# Designing a minibinder against a Rhodococcus muconolactone isomerase domain-containing protein

The target is a muconolactone isomerase domain-containing protein from Rhodococcus.

Target sequence: MSTTVLYMFEARLSQGQLSNEEFYSRWLSEAEYAASLVEAGVIKSAYKVPGEHRVVVIADLDSPERIDDVIHSLPLFKNGLWPQVQHTWTPLRLYTDWTEDLKALACGRTPMRAKDAEE

Starting binder sequence: SEEAEEALRARIREVIERARREGGDPIFALLDFVGDFISEEDVSSEESAAAHRLNAAYIRELREEAR

Computed backbone of the complex, before any changes:
Amino acid sequence: MSTTVLYMFEARLSQGQLSNEEFYSRWLSEAEYAASLVEAGVIKSAYKVPGEHRVVVIADLDSPERIDDVIHSLPLFKNGLWPQVQHTWTPLRLYTDWTEDLKALACGRTPMRAKDAEE
Amino acid sequence: SEEAEEALRARIREVIERARREGGDPIFALLDFVGDFISEEDVSSEESAAAHRLNAAYIRELREEAR
């Protein structure tokens, strides 16, 4: 069995002392960058929360340390707004992988995964 | 412009090749470069659009090569 881990990135942007025009201009640059990453397959999907300065992104990264690489590349990081961004990263499992675990658990067994089966 | 886009392609190829020579990851070197480029104060909307298009295209190619 193989396990796929995706990351849910959640961010809330604070306007701070920026004018509306400057704040939205910097967000536009970030959004265009994110859109190119969606097109390239690095981001699987990205969403803006209506009524809030908040976004939700599902990212396909090779490893957790790539989170820092992505953050450092972001326009919001490079233009100095990152300290005004509240963010979280949550590792996710595919629900179908959890379903396979549940098949074992429902029978009182410990799930068997590819790395555990290498013995 | 077409001339500006060609110059950007040349800069991107250099970034990728430098990363390879130095044993780094060309995908993340490109990501870092593009992030810097589009964050400059005097980048036009046309230049930004070109950078985004090229970023997606080169990242897609680089990911295919790594497989």
């Amino acid at each position: 069995m193989s396990t796929t881990v995706l990351y849910m990135f959640e961010a809330r942007l604070s306007q701070g002392q920026l004018s509306n025009e400057e704040f939205y201009s910097r967000w536009l640059s970030e959004a265009e960058y994110a859109a190119s990453l969606v097109e390239a397959g690095v981001i699987k999907s990205a969403y803006k929360v209506p009524g809030e300065h908040r976004v939700v992104v599902i990212a396909d990264l090779d490893s957790p340390e790539r989170i820092d690489d992505v953050i450092h590349s972001l326009p919001l990081f490079k233009n100095g707004l990152w300290p005004q961004v509240q963010h979280t990263w949550t590792p996710l499992r595919l629900y179908t992988d959890w379903t396979e675990d549940l098949k074992a658990l429902a029978c009182g067994r410990t799930p068997m995964r590819a790395k555990d089966a290498e013995e | 412009s077409e001339e500006a886009e060609e110059a950007l392609r040349a800069r991107i190829r250099e970034v990728i090749e430098r990363a390879r020579r130095e044993g780094g990851d060309p995908i993340f070197a490109l990501l870092d470069f593009v992030g810097d480029f589009i964050s400059e104060e005097d980048v036009s909307s046309e230049e930004s659009a070109a950078a985004h298009r090229l970023n997606a295209a080169y990242i897609r190619e680089l990911r295919e090569e790594a497989r």

All structures and effects described here come from computational prediction, and none has been measured.

## Step 1: E40D

The binder's Glu40 sits in a loop and makes no lasting contact with the target. Relative to the parent sequence, initially the starting design, E40D leaves predicted affinity about level. Asp40 also stays clear of the target, so shortening this acid probably changes little at the interface. The mutation is not kept.

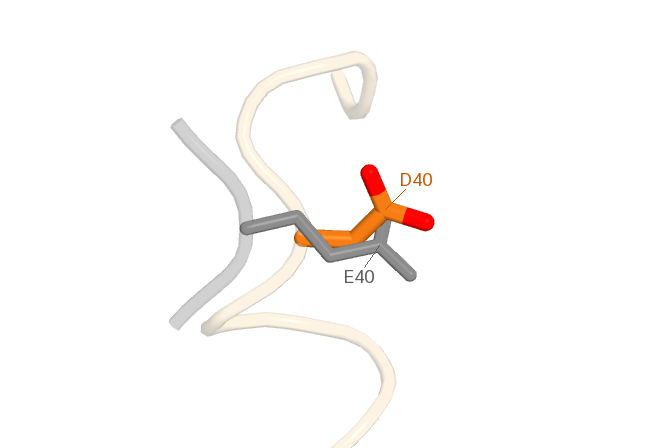
E40D, with no target residue near enough to draw; close-ups show the old side chain in gray, the new one in orange and target residues in blue. Here and below, any dashes link polar atoms that lie close in one sampled model; the text goes by what most predictions agree on, which may be fewer bonds.

## Step 2: L31Y

Leu31, in the binder's second helix, rests against target Leu37 and hydrogen-bonds through its backbone to target Tyr33. L31Y makes the modelled binder less sticky toward the target. The variant has no reliable placement, so its contacts cannot be read. Perhaps a bulky ring with a polar tip fits poorly where leucine meets leucine. Leu31 stays.

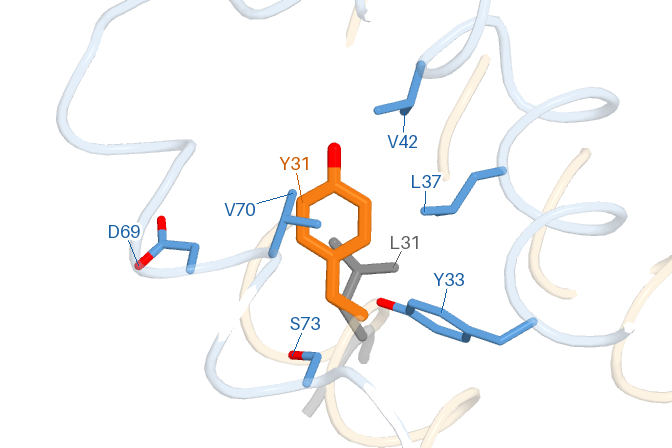
L31Y among target Tyr33, Leu37, Val42, Asp69, Val70 and Ser73.

## Step 3: L31E

L31E puts an acid at the same binder position, beside target Tyr33 and Leu37. Predicted binding deteriorates relative to the parent sequence. Again the binding mode is uncertain, but a carboxylate is costly to strip of water and would likely gain little from a hydrophobic neighbor. The mutation is dropped.

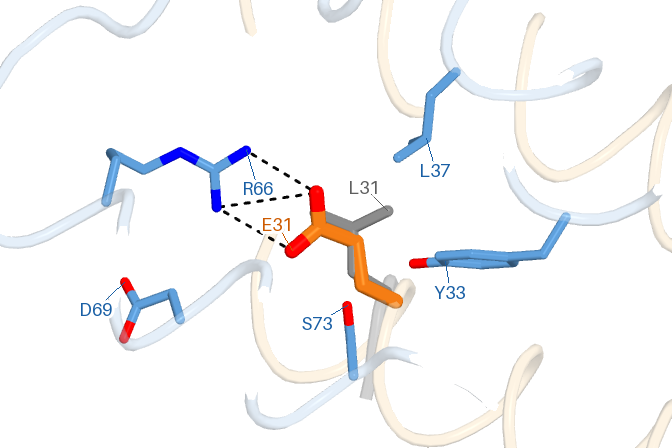
L31E with target Tyr33, Leu37, Arg66, Asp69 and Ser73.

## Step 4: D32E

Asp32, also in the binder's second helix, engages target Lys78 through a salt bridge and a backbone hydrogen bond. For D32E, the prediction is no real difference. Glu32 keeps the salt bridge and gives up the hydrogen bond, suggesting that the charge matters more here than the exact reach. The parent sequence retains Asp32.

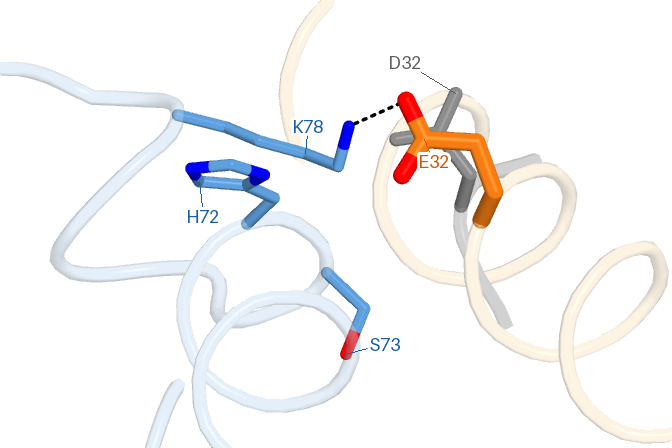
D32E beside target His72, Ser73 and Lys78.

## Step 5: I38V

Further along that helix, the binder's Ile38 leans on target Tyr33 and Pro75. Against the parent sequence, I38V raises predicted affinity substantially. Val38 only grazes target Ser29, Tyr33 and Pro75, while the backbone of binder Asp32 gains a hydrogen bond to target Ser73. Lighter contact does not by itself explain the gain; trimming a methyl group may let the helix settle more comfortably. I38V is carried forward.

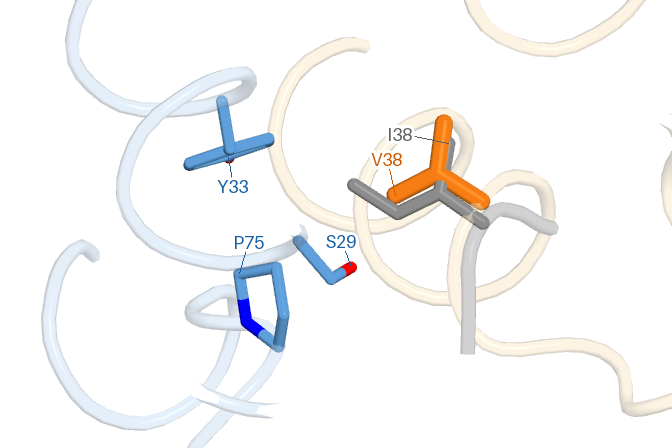
I38V with target Ser29, Tyr33 and Pro75.

## Step 6: D32S

The binder's Asp32 now pairs its charge with target Lys78 and bonds through its backbone to target Ser73. D32S leaves the modelled binder far less sticky. Ser32 merely brushes those residues, and both interactions disappear. Binder Arg63 also moves away from the positive charge of target Lys44, without rescuing the design. Since glutamate was tolerated, the missing negative charge is the likely cause. Asp32 stays.

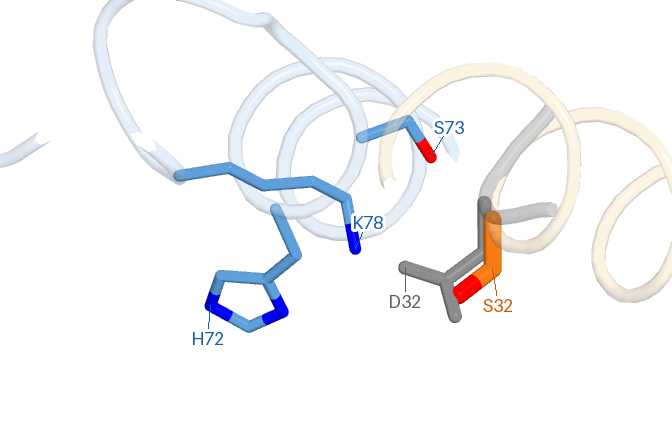
D32S near target His72, Ser73 and Lys78.

## Step 7: L31N

The binder's Leu31 still contacts target Leu37, with its backbone bonded to target Tyr33. With L31N, predicted binding falls sharply. No trustworthy arrangement of the complex emerges. Asparagine is close to leucine in size but polar, so together with the tyrosine and glutamate results, this suggests a need for a nonpolar, aliphatic side chain. The mutation is discarded.

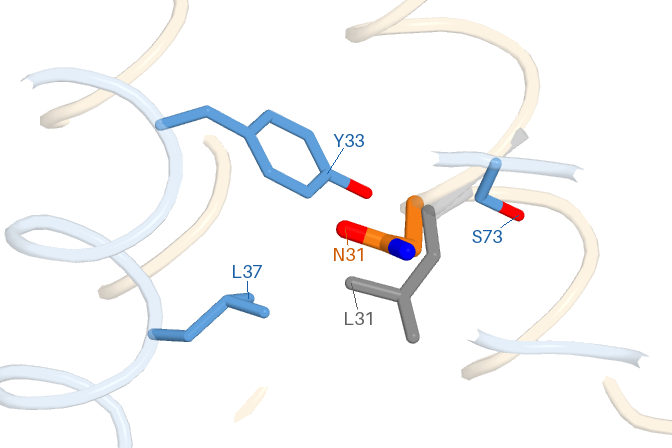
L31N, superimposed on the parent's pose, with target Tyr33, Leu37 and Ser73.

## Step 8: F28Y

Phe28, in the binder's second helix, lies against target Leu61, Arg66 and Asp69. The computed verdict on F28Y is better binding. Tyr28 stays against Arg66 and adds a hydrogen bond to target Asp62, although binder Arg60 loses a salt bridge to target Glu39. Tyrosine plausibly suits this charged patch because it preserves the ring while offering a polar tip. F28Y joins the parent sequence.

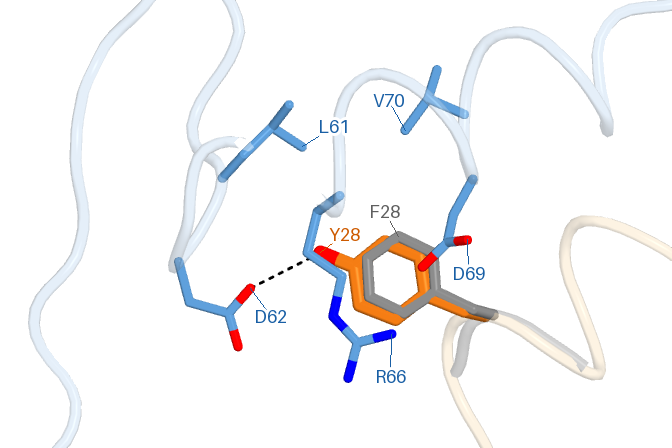
F28Y among target Leu61, Asp62, Arg66, Asp69 and Val70.

## Step 9: D36Q

Asp36, in the binder's second helix, touches target Lys78 and forms a salt bridge with it. D36Q holds predicted affinity near that of the parent sequence. Gln36 remains against the lysine without the charge pairing, and binder Arg60 regains its salt bridge to target Glu39. That may compensate, or Asp32 may already satisfy the lysine well enough. The mutation is not kept.

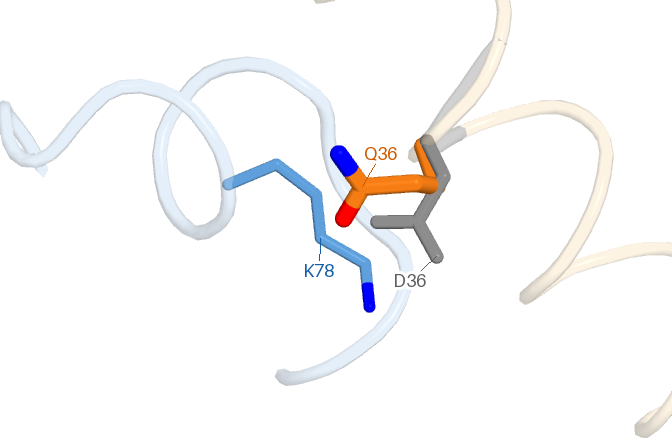
D36Q next to target Lys78.

## Step 10: D32R

D32R reverses the charge of the binder residue that bridges to target Lys78 and hydrogen-bonds to target Ser73. The binder is predicted to become much less sticky. Arg32 loses both interactions and brings a positive charge close to the lysine. Replacing attraction with repulsion is the probable reason, consistent with the preference for an acid in steps 4 and 6. Asp32 remains.

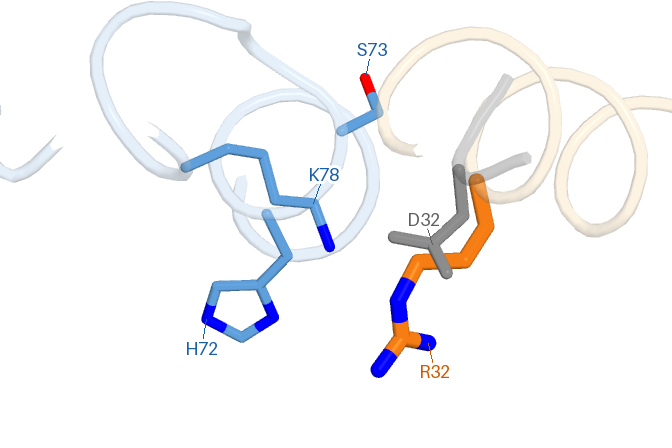
D32R with target His72, Ser73 and Lys78.

## Step 11: Y28M

The binder's Tyr28 rests on target Arg66 and hydrogen-bonds to target Asp62. Modelled binding deteriorates markedly with Y28M. Met28 touches target Arg66 and Asp69 but cannot make that bond. Elsewhere, binder Val38 gains contact with target Pro75, while binder Asp32 loses target Ser73 and binder His52 loses target Ser36. Phenylalanine also lacks the hydroxyl, so losing the flat, rigid ring probably contributes as well. Tyr28 stays.

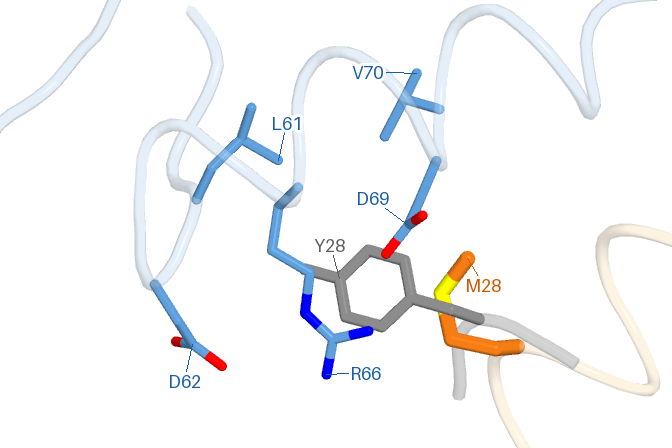
Y28M among target Leu61, Asp62, Arg66, Asp69 and Val70.

## Step 12: A56K

Ala56, in the binder's third helix, nestles against target Ser36 and Glu39. For A56K, the prediction is much worse binding. Lys56 keeps those neighbors and reaches target Ala35, but forms no salt bridge with Glu39. Meanwhile, binder His52 loses contact with target Ser36, and binder Arg63 no longer rests on target Gly41. The long side chain may be wedging the helices apart. The mutation is dropped.

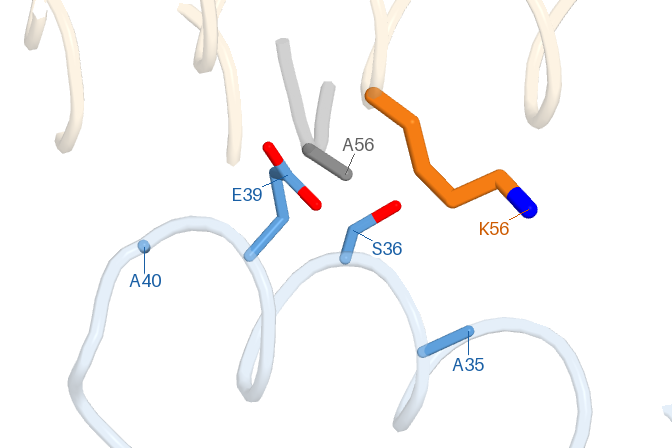
A56K with target Ala35, Ser36, Glu39 and Ala40.

## Step 13: D25F

Asp25, in a binder loop, forms a salt bridge with target Arg66 but also sits near the like-charged target Asp62. Compared with the parent sequence, D25F greatly lowers predicted affinity. Phe25 lies against Arg66, removing both the charge pair and the repulsion. Binder Leu31, Asp32 and Arg63 also lose their respective contacts with target Leu37, Ser73 and Ala40. The salt bridge seems to be worth more than the nearby acid costs, so Asp25 stays.

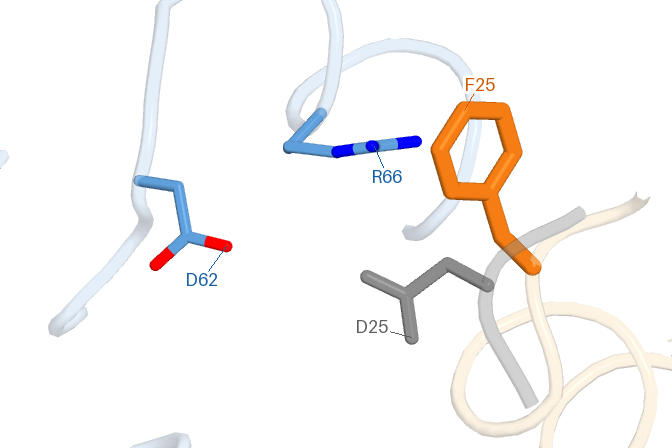
D25F beside target Asp62 and Arg66.

## Step 14: R63N

Arg63, in the binder's third helix, hydrogen-bonds to the backbone of target Ala40 and Gly41 and lies along Gly41 and Val42. It also forms a salt bridge with target Asp60, despite the nearby target Lys44. R63N renders the modelled binder far less sticky. Asn63 retains only a glancing contact with Ala40, probably because it has neither the reach nor the charge to serve this network. Arg63 is retained.

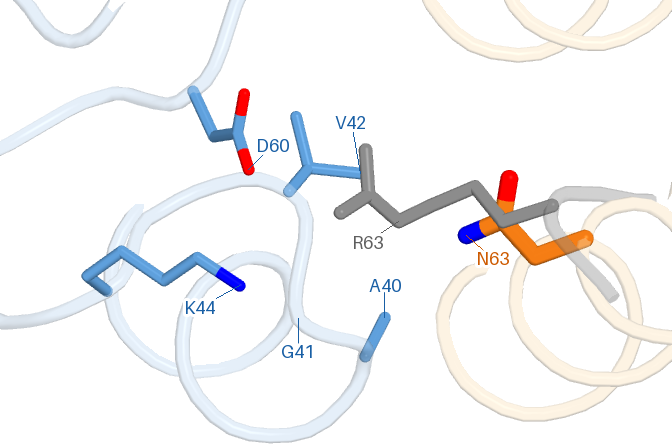
R63N with target Ala40, Gly41, Val42, Lys44 and Asp60.

## Step 15: H52N

His52, earlier in the binder's third helix, sits against target Glu32, Tyr33 and Ser36. With H52N, predicted binding improves over the parent sequence. Asn52 touches only Ser36, while binder Val38 gains firmer contact with target Pro75. The contacts offer no clear explanation, though a smaller polar residue may ease the fit around Tyr33. H52N is carried forward.

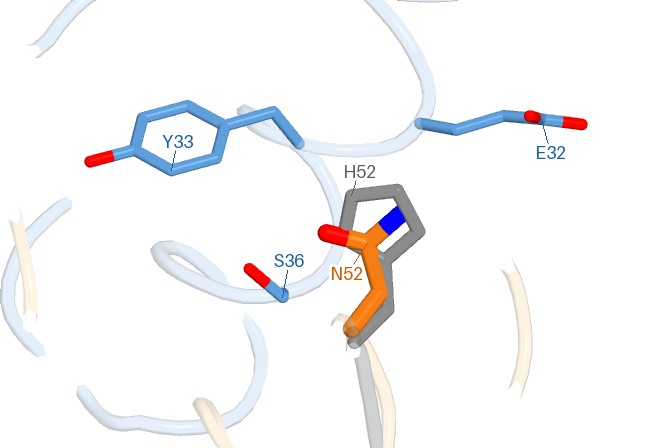
H52N near target Glu32, Tyr33 and Ser36.

## Step 16: A56M

A56M replaces the binder's small methyl group beside target Ser36 and Glu39 with a long hydrophobic chain. The computed verdict is far weaker binding. Met56 contacts target Ala35 and Glu39, and binder Leu31, Ser39 and Ile59 each pick up contacts. However, binder Asn52 loses target Ser36, and binder Asp32 loses its bond to target Ser73. As with lysine, extra bulk appears to shift the interface, and added contact does not make up for it. Ala56 stays.

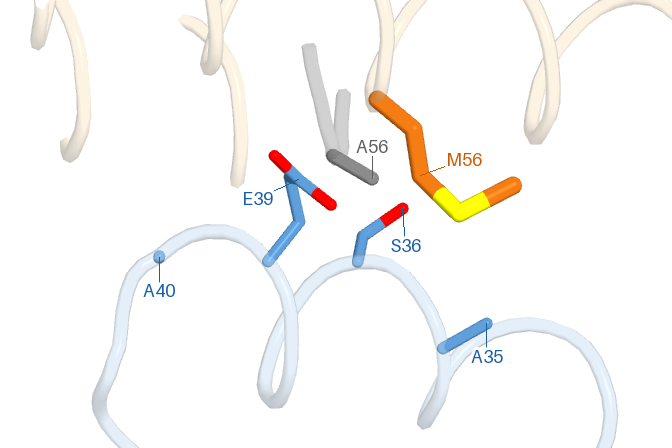
A56M with target Ala35, Ser36, Glu39 and Ala40.

## Step 17: A56D

A56D introduces a short acid where the binder's Ala56 meets target Ser36 and Glu39. Predicted affinity drops far below that of the parent sequence. Asp56 presses against the like-charged Glu39 and loses Ser36. The backbone of binder Val38 gains a hydrogen bond to target Ser29, but binder Arg63 leaves target Val42. Repulsion probably adds to the penalty, although similar losses with basic and neutral replacements point to size as the shared problem. The mutation is discarded.

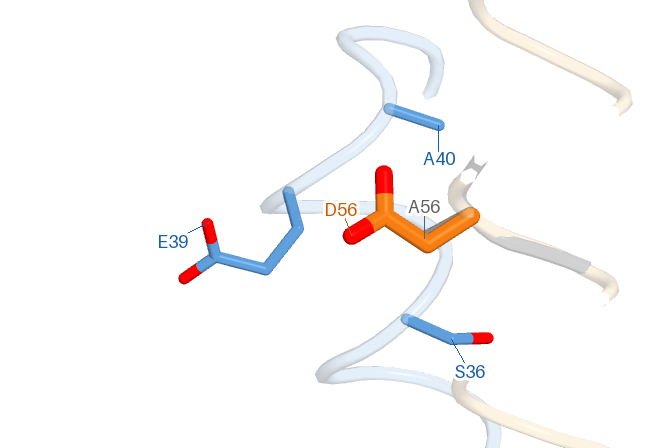
A56D beside target Ser36, Glu39 and Ala40.

## Step 18: S39T

Ser39, in the binder's second helix, just skims target Pro75 and Lys78. S39T leaves the modelled binder about as sticky as before. Thr39 makes fuller contact with both residues, presumably through its added methyl group, but this seems to contribute little. The parent sequence keeps Ser39.

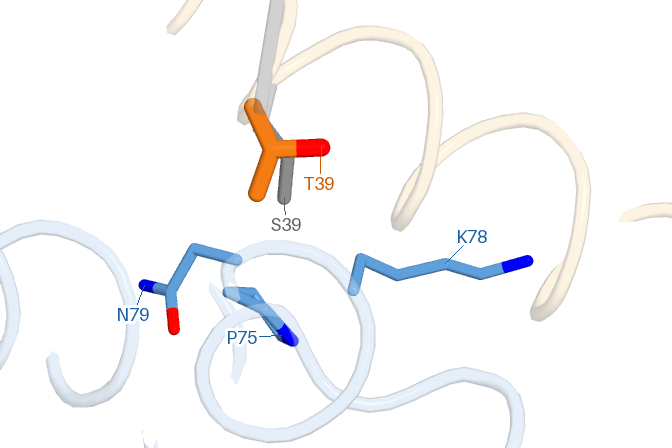
S39T with target Pro75, Lys78 and Asn79.

## The resulting design

The best design combines I38V, F28Y and H52N. It is predicted to bind far better than the starting sequence, and its interface is modelled with confidence.

Final binder sequence: SEEAEEALRARIREVIERARREGGDPIYALLDFVGDFVSEEDVSSEESAAANRLNAAYIRELREEAR

In this complex, binder Tyr28 lies against target Arg66 and Asp69. Its earlier hydrogen bond to target Asp62 is absent, so that bond is a tentative explanation for its benefit.

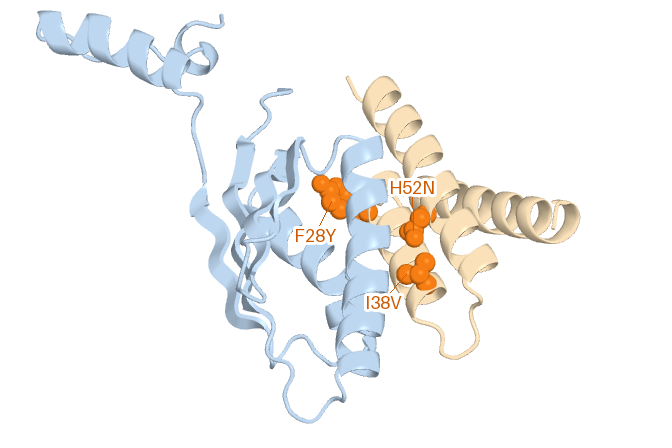
The final complex, with the target in pale blue, the binder in pale orange and side chains that differ from the start as orange spheres.

## What this target wants from a binder

Along the binder's second helix and the preceding loop, the predictions favor an acid at 25 to pair with target Arg66, and an aromatic ring at 28, preferably tyrosine, to lie against the same arginine. They favor leucine at 31 beside target Leu37, and aspartate or glutamate at 32 for target Lys78. Near target Pro75, valine is preferred to isoleucine at 38. Binder positions 36, 39 and 40 tolerate the conservative mutations tried.

On the third helix, the predictions favor asparagine over histidine at 52 and tiny alanine at 56, both facing target Ser36. They also favor arginine at 63, long enough to reach target Asp60 and the backbone of Ala40 and Gly41. Binder Val34, Asn55, Ile59 and Arg60 contact the target too, but their preferences remain untested.

The modelled results argue against polar or bulky replacements at binder position 31, removing the charge at 25, 32 or 63, losing the ring at 28, and enlarging 56. More contact is not reliably better on this surface: the mutations that help most plausibly refine the fit, at 38 and 52 by making the side chain smaller.